The target is an MmcQ-like protein from Corynebacterium.

Target sequence: MDLHHVGREHALSLVQATKEYPFGPETEVFKIRGKMFLYISMHEGEPIITLKADPEIGASLRSSFPSITPGYHMNKIHWISIRNGERITEDLVVGLVETSYHLVVSSLPKSKRP

Starting nanobody, numbered sequentially along the chain: QLQLVESGGGLVQPGGSLRLSCEASGFTSSKSVMGWYRQAPGKQRELVAFILRDGVPIYADSVKGRFTISRDNAKNTVYLQMNSLRPEDTAIYYCAKATLLYRILRRDAPDYWGKGTPVTVSS

Here is the predicted structure of the unmutated complex.
């Protein structure tokens, strides 16, 4: 599965999501109202995505999927990193990207929410 | 029109087993994300397990290794097999349906849920 393509395409479909390249062309950062919800990068030659998760759900995902680990360069309680692996499906990736977007939106003041 | 009917709850001793069923009507359950939540008296609802459209199960840490979620598409039914039951598993168990996975992953209200089936684990 093309992890970067699936993550990128879904993120671009989300209301008022923006994309930036703060660390050069190899790292894509998606934001809503200036706050990150998805980061697309490489780790040791392998495509990864990093996104926000509910702490309890994140713990469950990490324990259920070897390919899901604590978020690289992010708060380890609230962020997870995903690489391709067994049972990592497009449906799961889309769901995780959308969840991250809505968690970040819910942290915004009501007047700034889309 | 849409309906989720849970069954299989009851009273059981610690270490015992129960199998919960959730029969869906008015939609095809295999085209939705289906899950189980539970709510103990005086506590907030918590996610127990859910099953993705492609059959991948995901479990809360507190039940992993003891509970198994599964689906029978011919019967439009989702099951929760609960083994090695403990007093802290005592709750009303609700079947839930979501068209969009993020509803479940964010712990929002699902699109629909049933009336629940009570489970009591007690000596």
């Amino acid at each position: 599965m093309d992890l970067h393509h699936v993550g990128r395409e879904h993120a671009l479909s989300l209301v008022q999501a923006t994309k930036e390249y703060p660390f050069g062309p190899e790292t894509e950062v998606f934001k809503i109202r200036g706050k990150m919800f998805l980061y697309i990068s490489m780790h040791e030659g392998e495509p990864i995505i990093t996104l926000k998760a509910d702490p309890e759900i994140g713990a469950s995902l990490r324990s259920s999927f070897p390919s899901i680990t604590p978020g690289y360069h992010m708060n380890k309680i609230h962020w997870i990193s995903i690489r391709n692996g067994e049972r990592i499906t497009e449906d799961l990736v889309v769901g995780l990207v959308e969840t991250s977007y809505h968690l970040v939106v819910s942290s915004l003041p009501k007047s700034k929410r889309p | 029109q849409l309906q989720l009917v849970e069954s299989g709850g009851g009273l059981v001793q610690p270490g015992g087993s129960l199998r919960l069923s959730c029969e869906a009507s008015g939609f095809t359950s295999s085209k939705s994300v289906m899950g189980w939540y539970r709510q103990a008296p005086g506590k907030q609802r918590e996610l127990v397990a859910f099953i993705l459209r492609d059959g991948v199960p995901i479990y809360a840490d507190s039940v992993k290794g003891r509970f198994t979620i599964s689906r029978d598409n011919a019967k439009n039914t989702v099951y929760l097999q609960m083994n090695s039951l403990r007093p802290e598993d005592t709750a009303i168990y609700y079947c839930a349906k979501a068209t969009l996975l993020y509803r479940i992953l964010r712990r929002d209200a699902p699109d629909y849920w049933g009336k629940g089936t009570p489970v009591t684990v007690s000596s």

All structures and binding outcomes here are computational predictions rather than measurements.

Problem 1: If we introduce V56D into the binder's CDR2, should we expect binding to improve?

Solution: No, expect a decline. In the starting design, V56 rests against the target's loop residues F65 and R87. The variant cannot be placed reliably on the target, so its contacts are unknown, but a charged carboxylate is plausibly a poor neighbour for a phenylalanine ring. The starting design remains the incumbent, the best so far.

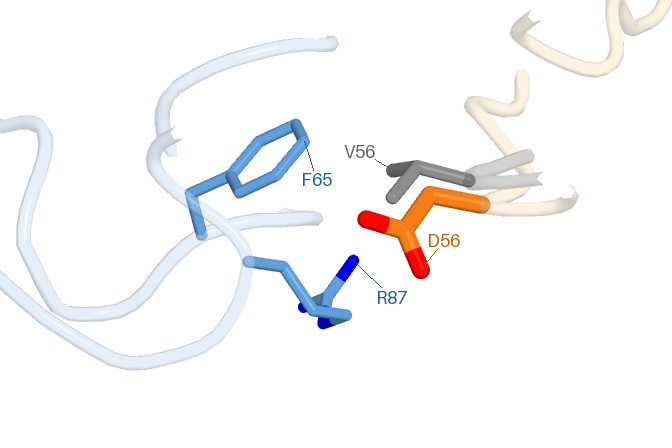
V56D near target F65 and R87, with the old side chain in gray, the new one in orange and target residues in blue. Throughout, dashed lines are the polar contacts of just the one model drawn; the text counts only contacts that most of the models share.

Problem 2: What verdict would you give R53Y, in CDR2?

Solution: Unfavourable; predicted binding goes down. Binder R53 forms a salt bridge with target D91. The variant has no dependable pose, but a neutral tyrosine cannot supply that charge pairing, which probably explains the loss. The incumbent stays.

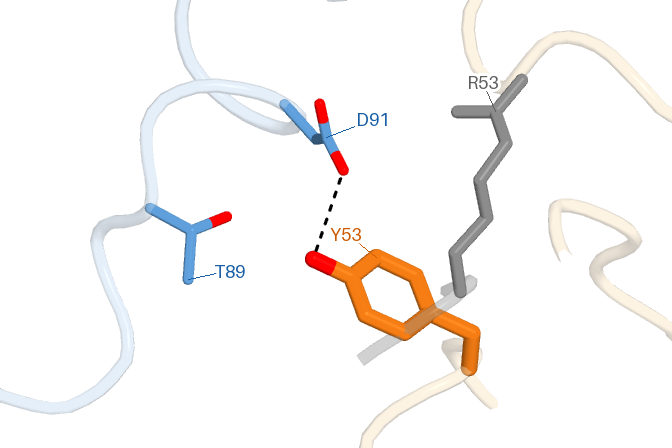
R53Y beside target T89 and D91.

Problem 3: The incumbent and the variant D54Y/L101D, changed in CDR2 and CDR3, should bind about equally. True or false?

Solution: False; the variant is predicted to bind worse and is set aside. Binder D54 only grazes target T89, while binder L101 lies against target L92 and G95. Placing a charge on that nonpolar patch could be costly, but the variant's pose is uncertain and neither change can be blamed alone.

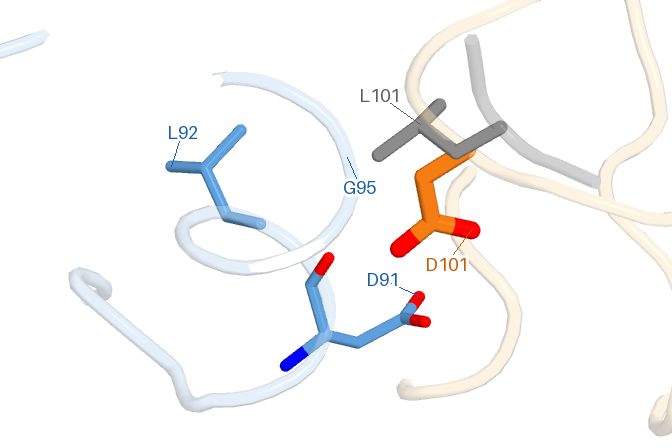
L101D, with the variant overlaid on the earlier design's pose, near target D91, L92 and G95.

Problem 4: What does P57A/L100I, in CDR2 and CDR3, do to the strength of the complex?

Solution: It greatly strengthens the modelled complex, and both changes enter the incumbent. Binder L100 has no stable contact, whereas I100 sits against target E98. Binder position 57 just brushes target R87 with either residue.

Nearby, binder L52 gains packing and R53 a backbone hydrogen bond with target D91, although binder D54 now sits near that like charge. Binder V56, L101 and Y102 lose packing with target R87, L92 and E98, respectively. Removing a rigid proline or moving a side-chain branch may let the loops settle differently, but the credit belongs to the pair.

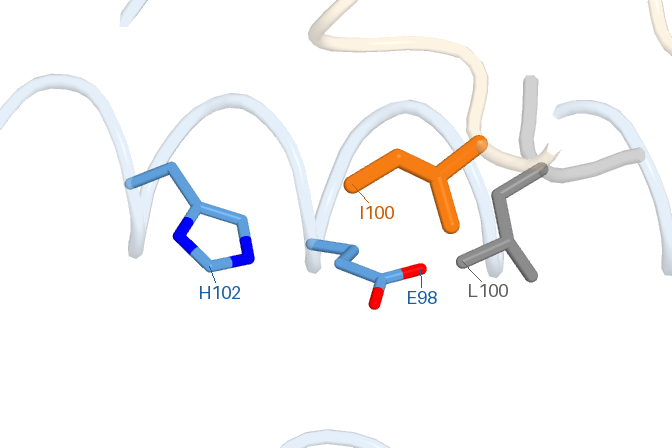
L100I beside target E98 and H102.

Problem 5: Is binding diminished or enhanced in the L52F/Y102W variant, changed in CDR2 and CDR3?

Solution: Predicted binding is sharply diminished, so the incumbent stays. Binder position 52 still meets target D91 and L92. Binder W102 keeps tyrosine's packing against target T99, H102 and L103 but lacks its backbone hydrogen bond to T99. The larger rings may fit this helix less well, though their effects cannot be separated.

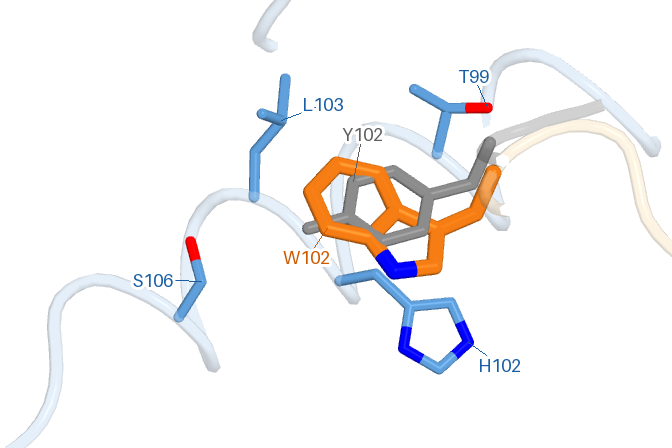
Y102W among target T99, H102, L103 and S106.

Problem 6: What happens to binding when the binder carries S29F, in CDR1?

Solution: Binding is predicted to improve, and S29F joins the incumbent. Neither serine nor phenylalanine makes a lasting contact with the target here. Elsewhere, binder D54 gains packing against target T89. An indirect effect on loop shape is possible, but the contacts do not show how the gain arises.

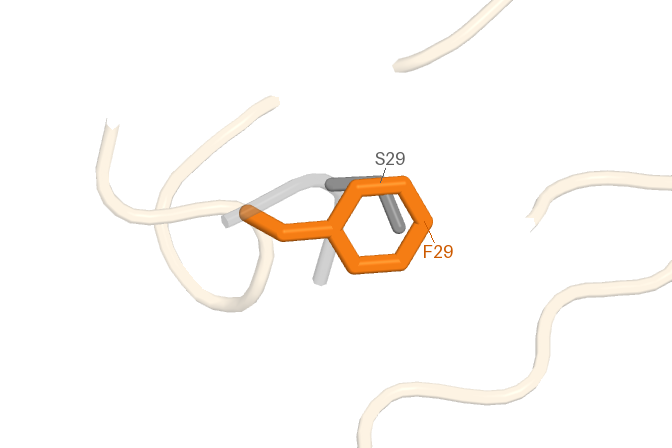
S29F, with no target residue near enough to be drawn.

Problem 7: If we introduce I100K into CDR3, should we expect the binder to improve?

Solution: No, expect weaker binding. Binder I100 packs against target E98, while lysine hardly touches it and forms no salt bridge despite the opposite charge. Some packing is gained elsewhere, but binder R53 and Y102 lose their backbone hydrogen bonds. A compact, branched side chain may support the interface better than a flexible, charged one. I100 is kept.

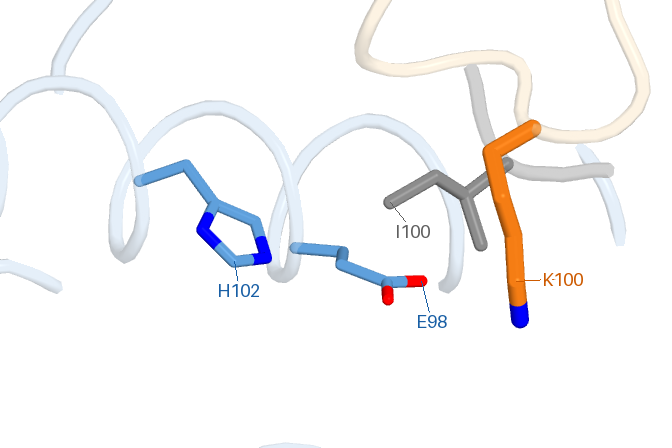
I100K beside target E98 and H102.

Problem 8: What is your verdict on D54L, in the binder's CDR2?

Solution: Strongly unfavourable; computed binding falls steeply. Binder D54 hydrogen-bonds to target T89 and packs against both T89 and the like-charged D91. Leucine removes the repulsion and makes a backbone hydrogen bond to target D91, but gives up those other contacts. They appear to be worth more than the charge relief, and the incumbent keeps its aspartate.

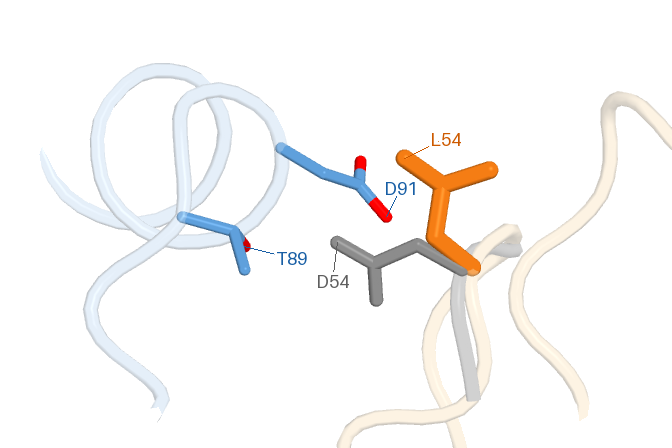
Binder D54L beside target T89 and D91.

Problem 9: The CDR3 variant L105F and the incumbent should bind about equally. True or false?

Solution: False; the variant is expected to bind worse. Binder L105 touches target I57 and T99, and phenylalanine keeps both while adding target L96. The contacts alone therefore do not explain the decline, though a rigid ring may fit less comfortably between these helices. L105 stays.

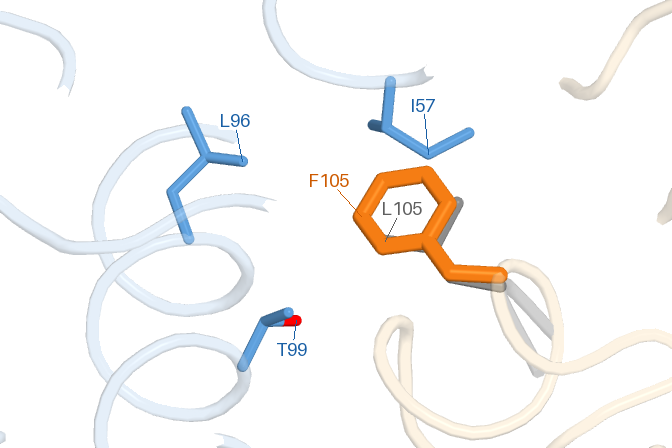
L105F among target I57, L96 and T99.

Problem 10: What does D54K, in the binder's CDR2, do to the strength of the complex?

Solution: It weakens the predicted complex and is not kept. Lysine lies against target D91 and makes a backbone hydrogen bond to it, but no salt bridge appears. As with leucine, the hydrogen bond and packing with target T89 vanish, again suggesting that this loop contact matters.

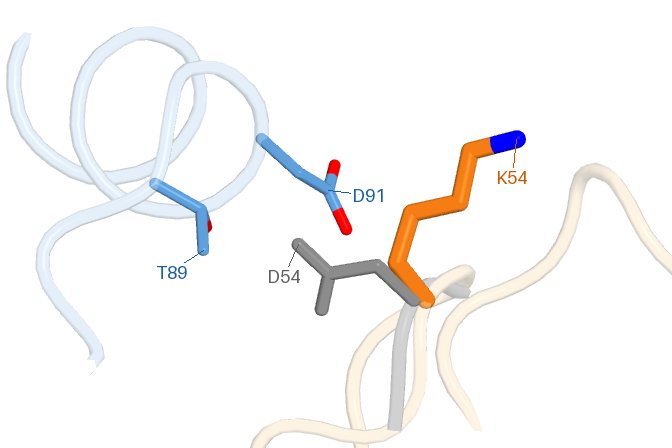
Binder D54K beside target T89 and D91.

Problem 11: Is binding diminished or enhanced in the CDR3 variant Y102M?

Solution: It is greatly diminished in the prediction. Methionine still meets target T99 and H102 and adds E98, but loses tyrosine's packing with L103 and backbone hydrogen bond to T99. Binder R53 also loses its packing and backbone hydrogen bond with target D91. Tyrosine's shape may help seat both loops along the helix, and the incumbent retains it.

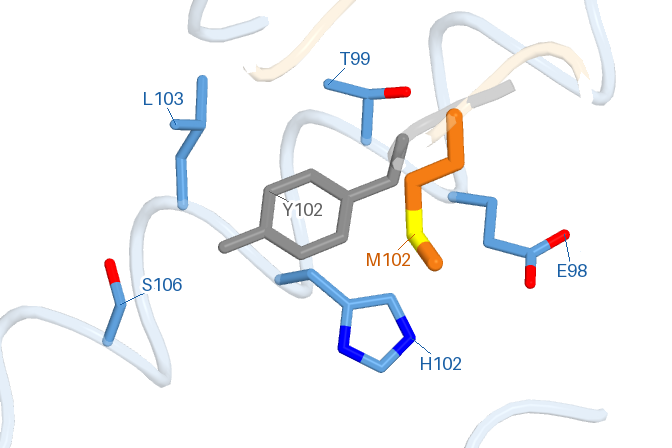
Y102M among target E98, T99, H102, L103 and S106.

Problem 12: What happens to binding when the binder carries D54S/L105Y, in CDR2 and CDR3?

Solution: Binding is expected to deteriorate, so neither change is kept. Binder S54 preserves the hydrogen bond to target T89 and adds hydrogen bonding to D91. Binder Y105 keeps target I57 and T99 and reaches the target's own D54.

However, binder R53 loses its salt bridge, and binder framework residues D61 and K64 lose hydrogen bonds to target S63 and S60, respectively. These losses may outweigh the local gains, though either change could be responsible.

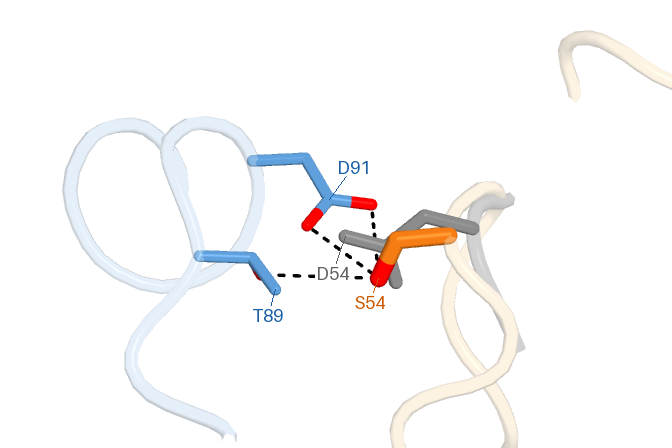
Binder D54S beside target T89 and D91.

Problem 13: If we introduce Y102R into CDR3, should we expect an improvement?

Solution: No, expect a large decline. Arginine gains a salt bridge to target E98 and still touches T99 and H102. Like methionine, though, it loses target L103 and the backbone hydrogen bond to T99, while binder R53 again loses part of its hold on target D91. The new charge pair apparently cannot replace tyrosine's fit. The incumbent stands.

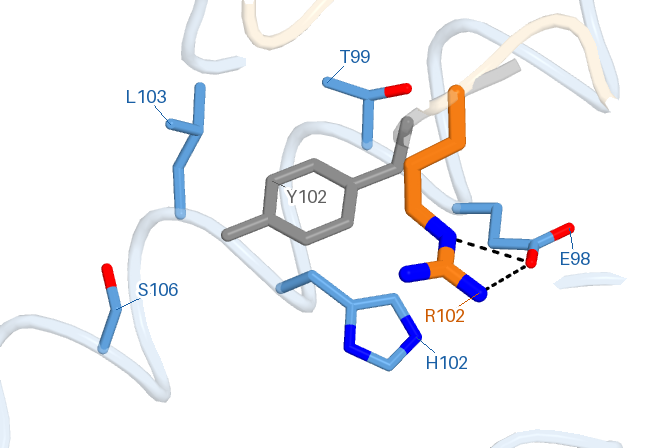
Y102R among target E98, T99, H102, L103 and S106.

Problem 14: What verdict would you give L101V, in CDR3?

Solution: Very unfavourable; predicted binding drops far below the incumbent's, and L101 stays. Both side chains contact target G95, but with valine, binder Y102 loses its backbone hydrogen bond to target T99 and binder R53 its packing with target D91. Glycine leaves a shallow hollow on a helix, and the shorter valine may reach it only by shifting its neighbours.

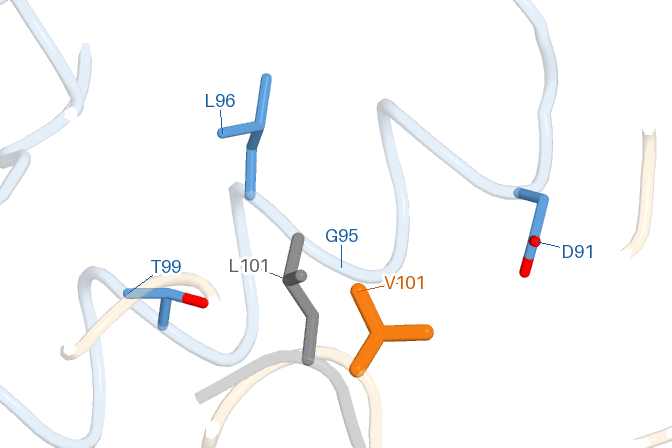
L101V near target D91, G95, L96 and T99.

Problem 15: The CDR2 variant I58V and the incumbent should bind about equally. True or false?

Solution: False; the variant is predicted to bind better and becomes the incumbent. Valine retains isoleucine's contacts with target L61 and F65 and adds S60, although binder K64 loses its hydrogen bond to that serine's backbone. Being one carbon smaller may let valine nestle closer while still suiting the hydrophobic patch.

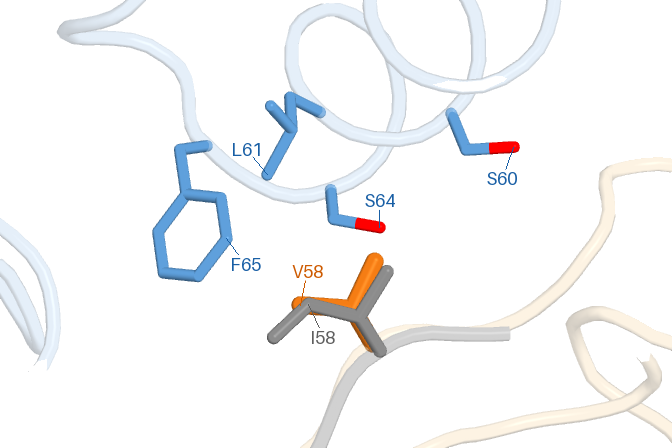
I58V among target S60, L61, S64 and F65.

Problem 16: What does L101Y, in CDR3, do to the strength of the complex?

Solution: It severely weakens the modelled complex. Tyrosine keeps leucine's contact with target G95 and adds packing and a hydrogen bond with D91. Meanwhile, binder L52 loses its packing and R53 its backbone hydrogen bond with that same aspartate, suggesting that the ring crowds CDR2. With valine also faring poorly, the acceptable size range looks narrow. L101 is retained.

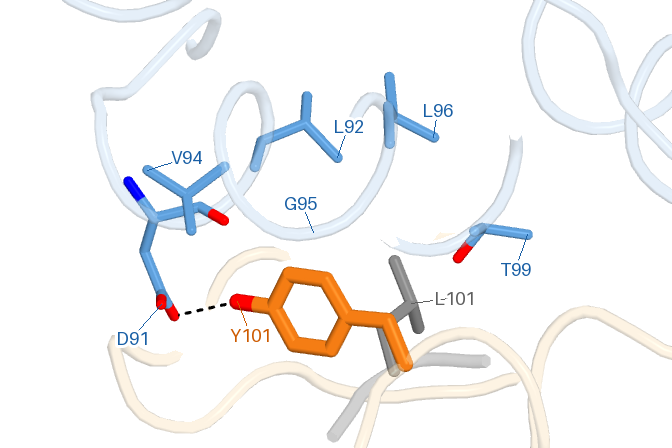
L101Y near target D91, L92, V94, G95, L96 and T99.

Problem 17: Is binding diminished or enhanced in the CDR3 variant I100N?

Solution: Computed binding is diminished, and the incumbent stays. Asparagine rests against target E98 as isoleucine does, so the local contact does not explain the result. Farther along the loop, binder R106 loses a salt bridge to target D54, hinting that isoleucine helps position CDR3.

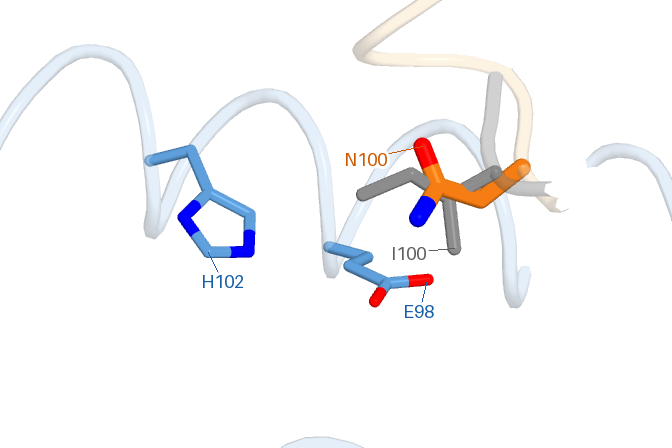
I100N beside target E98 and H102.

Problem 18: What happens to binding when the present incumbent carries R53Y, in CDR2?

Solution: Binding is predicted to deteriorate greatly, so the change is dropped. Binder R53 engages target D91 through a salt bridge, a backbone hydrogen bond and packing, of which tyrosine keeps only the packing. As in round 2, a neutral ring seems a poor substitute for the positive side chain.

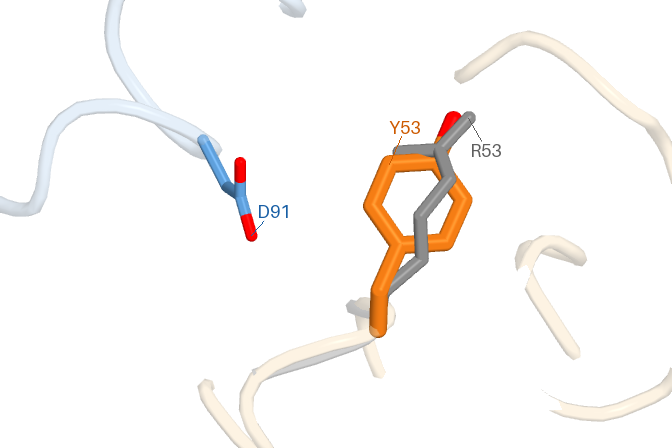
R53Y beside target D91.

The best design in the series carries S29F/P57A/I58V/L100I. It is predicted to bind far better than the starting design, and its interface is modelled with confidence.

Final sequence: QLQLVESGGGLVQPGGSLRLSCEASGFTFSKSVMGWYRQAPGKQRELVAFILRDGVAVYADSVKGRFTISRDNAKNTVYLQMNSLRPEDTAIYYCAKATILYRILRRDAPDYWGKGTPVTVSS

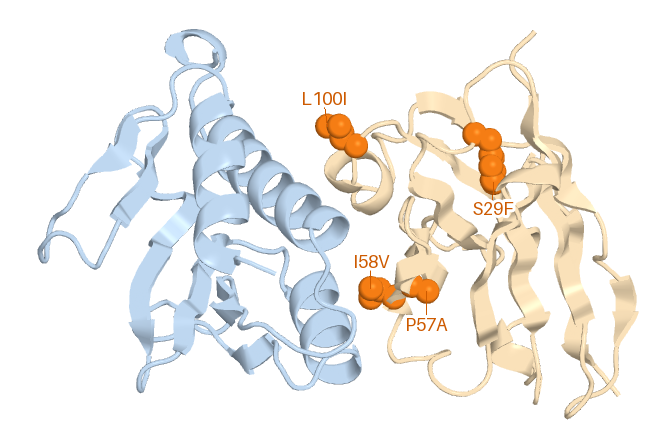
The whole final complex, with the target in pale blue, the binder in pale orange and side chains that differ from the start as orange spheres.

The predictions favor a binder that holds the target helix from D91 to L103 with both CDR2 and CDR3. In CDR2, they favor arginine at 53 to pair with target D91, and aspartate at 54 to hydrogen-bond to target T89. Small hydrophobic valines suit binder positions 56 and 58, around target F65. In CDR3, they favor isoleucine at 100 against target E98, leucine at 101 over target G95, tyrosine at 102 across target T99, H102 and L103, and leucine at 105 against target I57. Binder F29 appears to help indirectly, while A57 is supported only in combination with I100.

The predictions argue against aspartate at binder position 56, aromatic replacements at 53, 101 or 105, shortening L101, polar residues at 100, and trading Y102 for a flexible chain. An added contact or an inviting opposite charge is not enough on this target, since several variants that offer one lose existing contacts and are predicted to bind worse.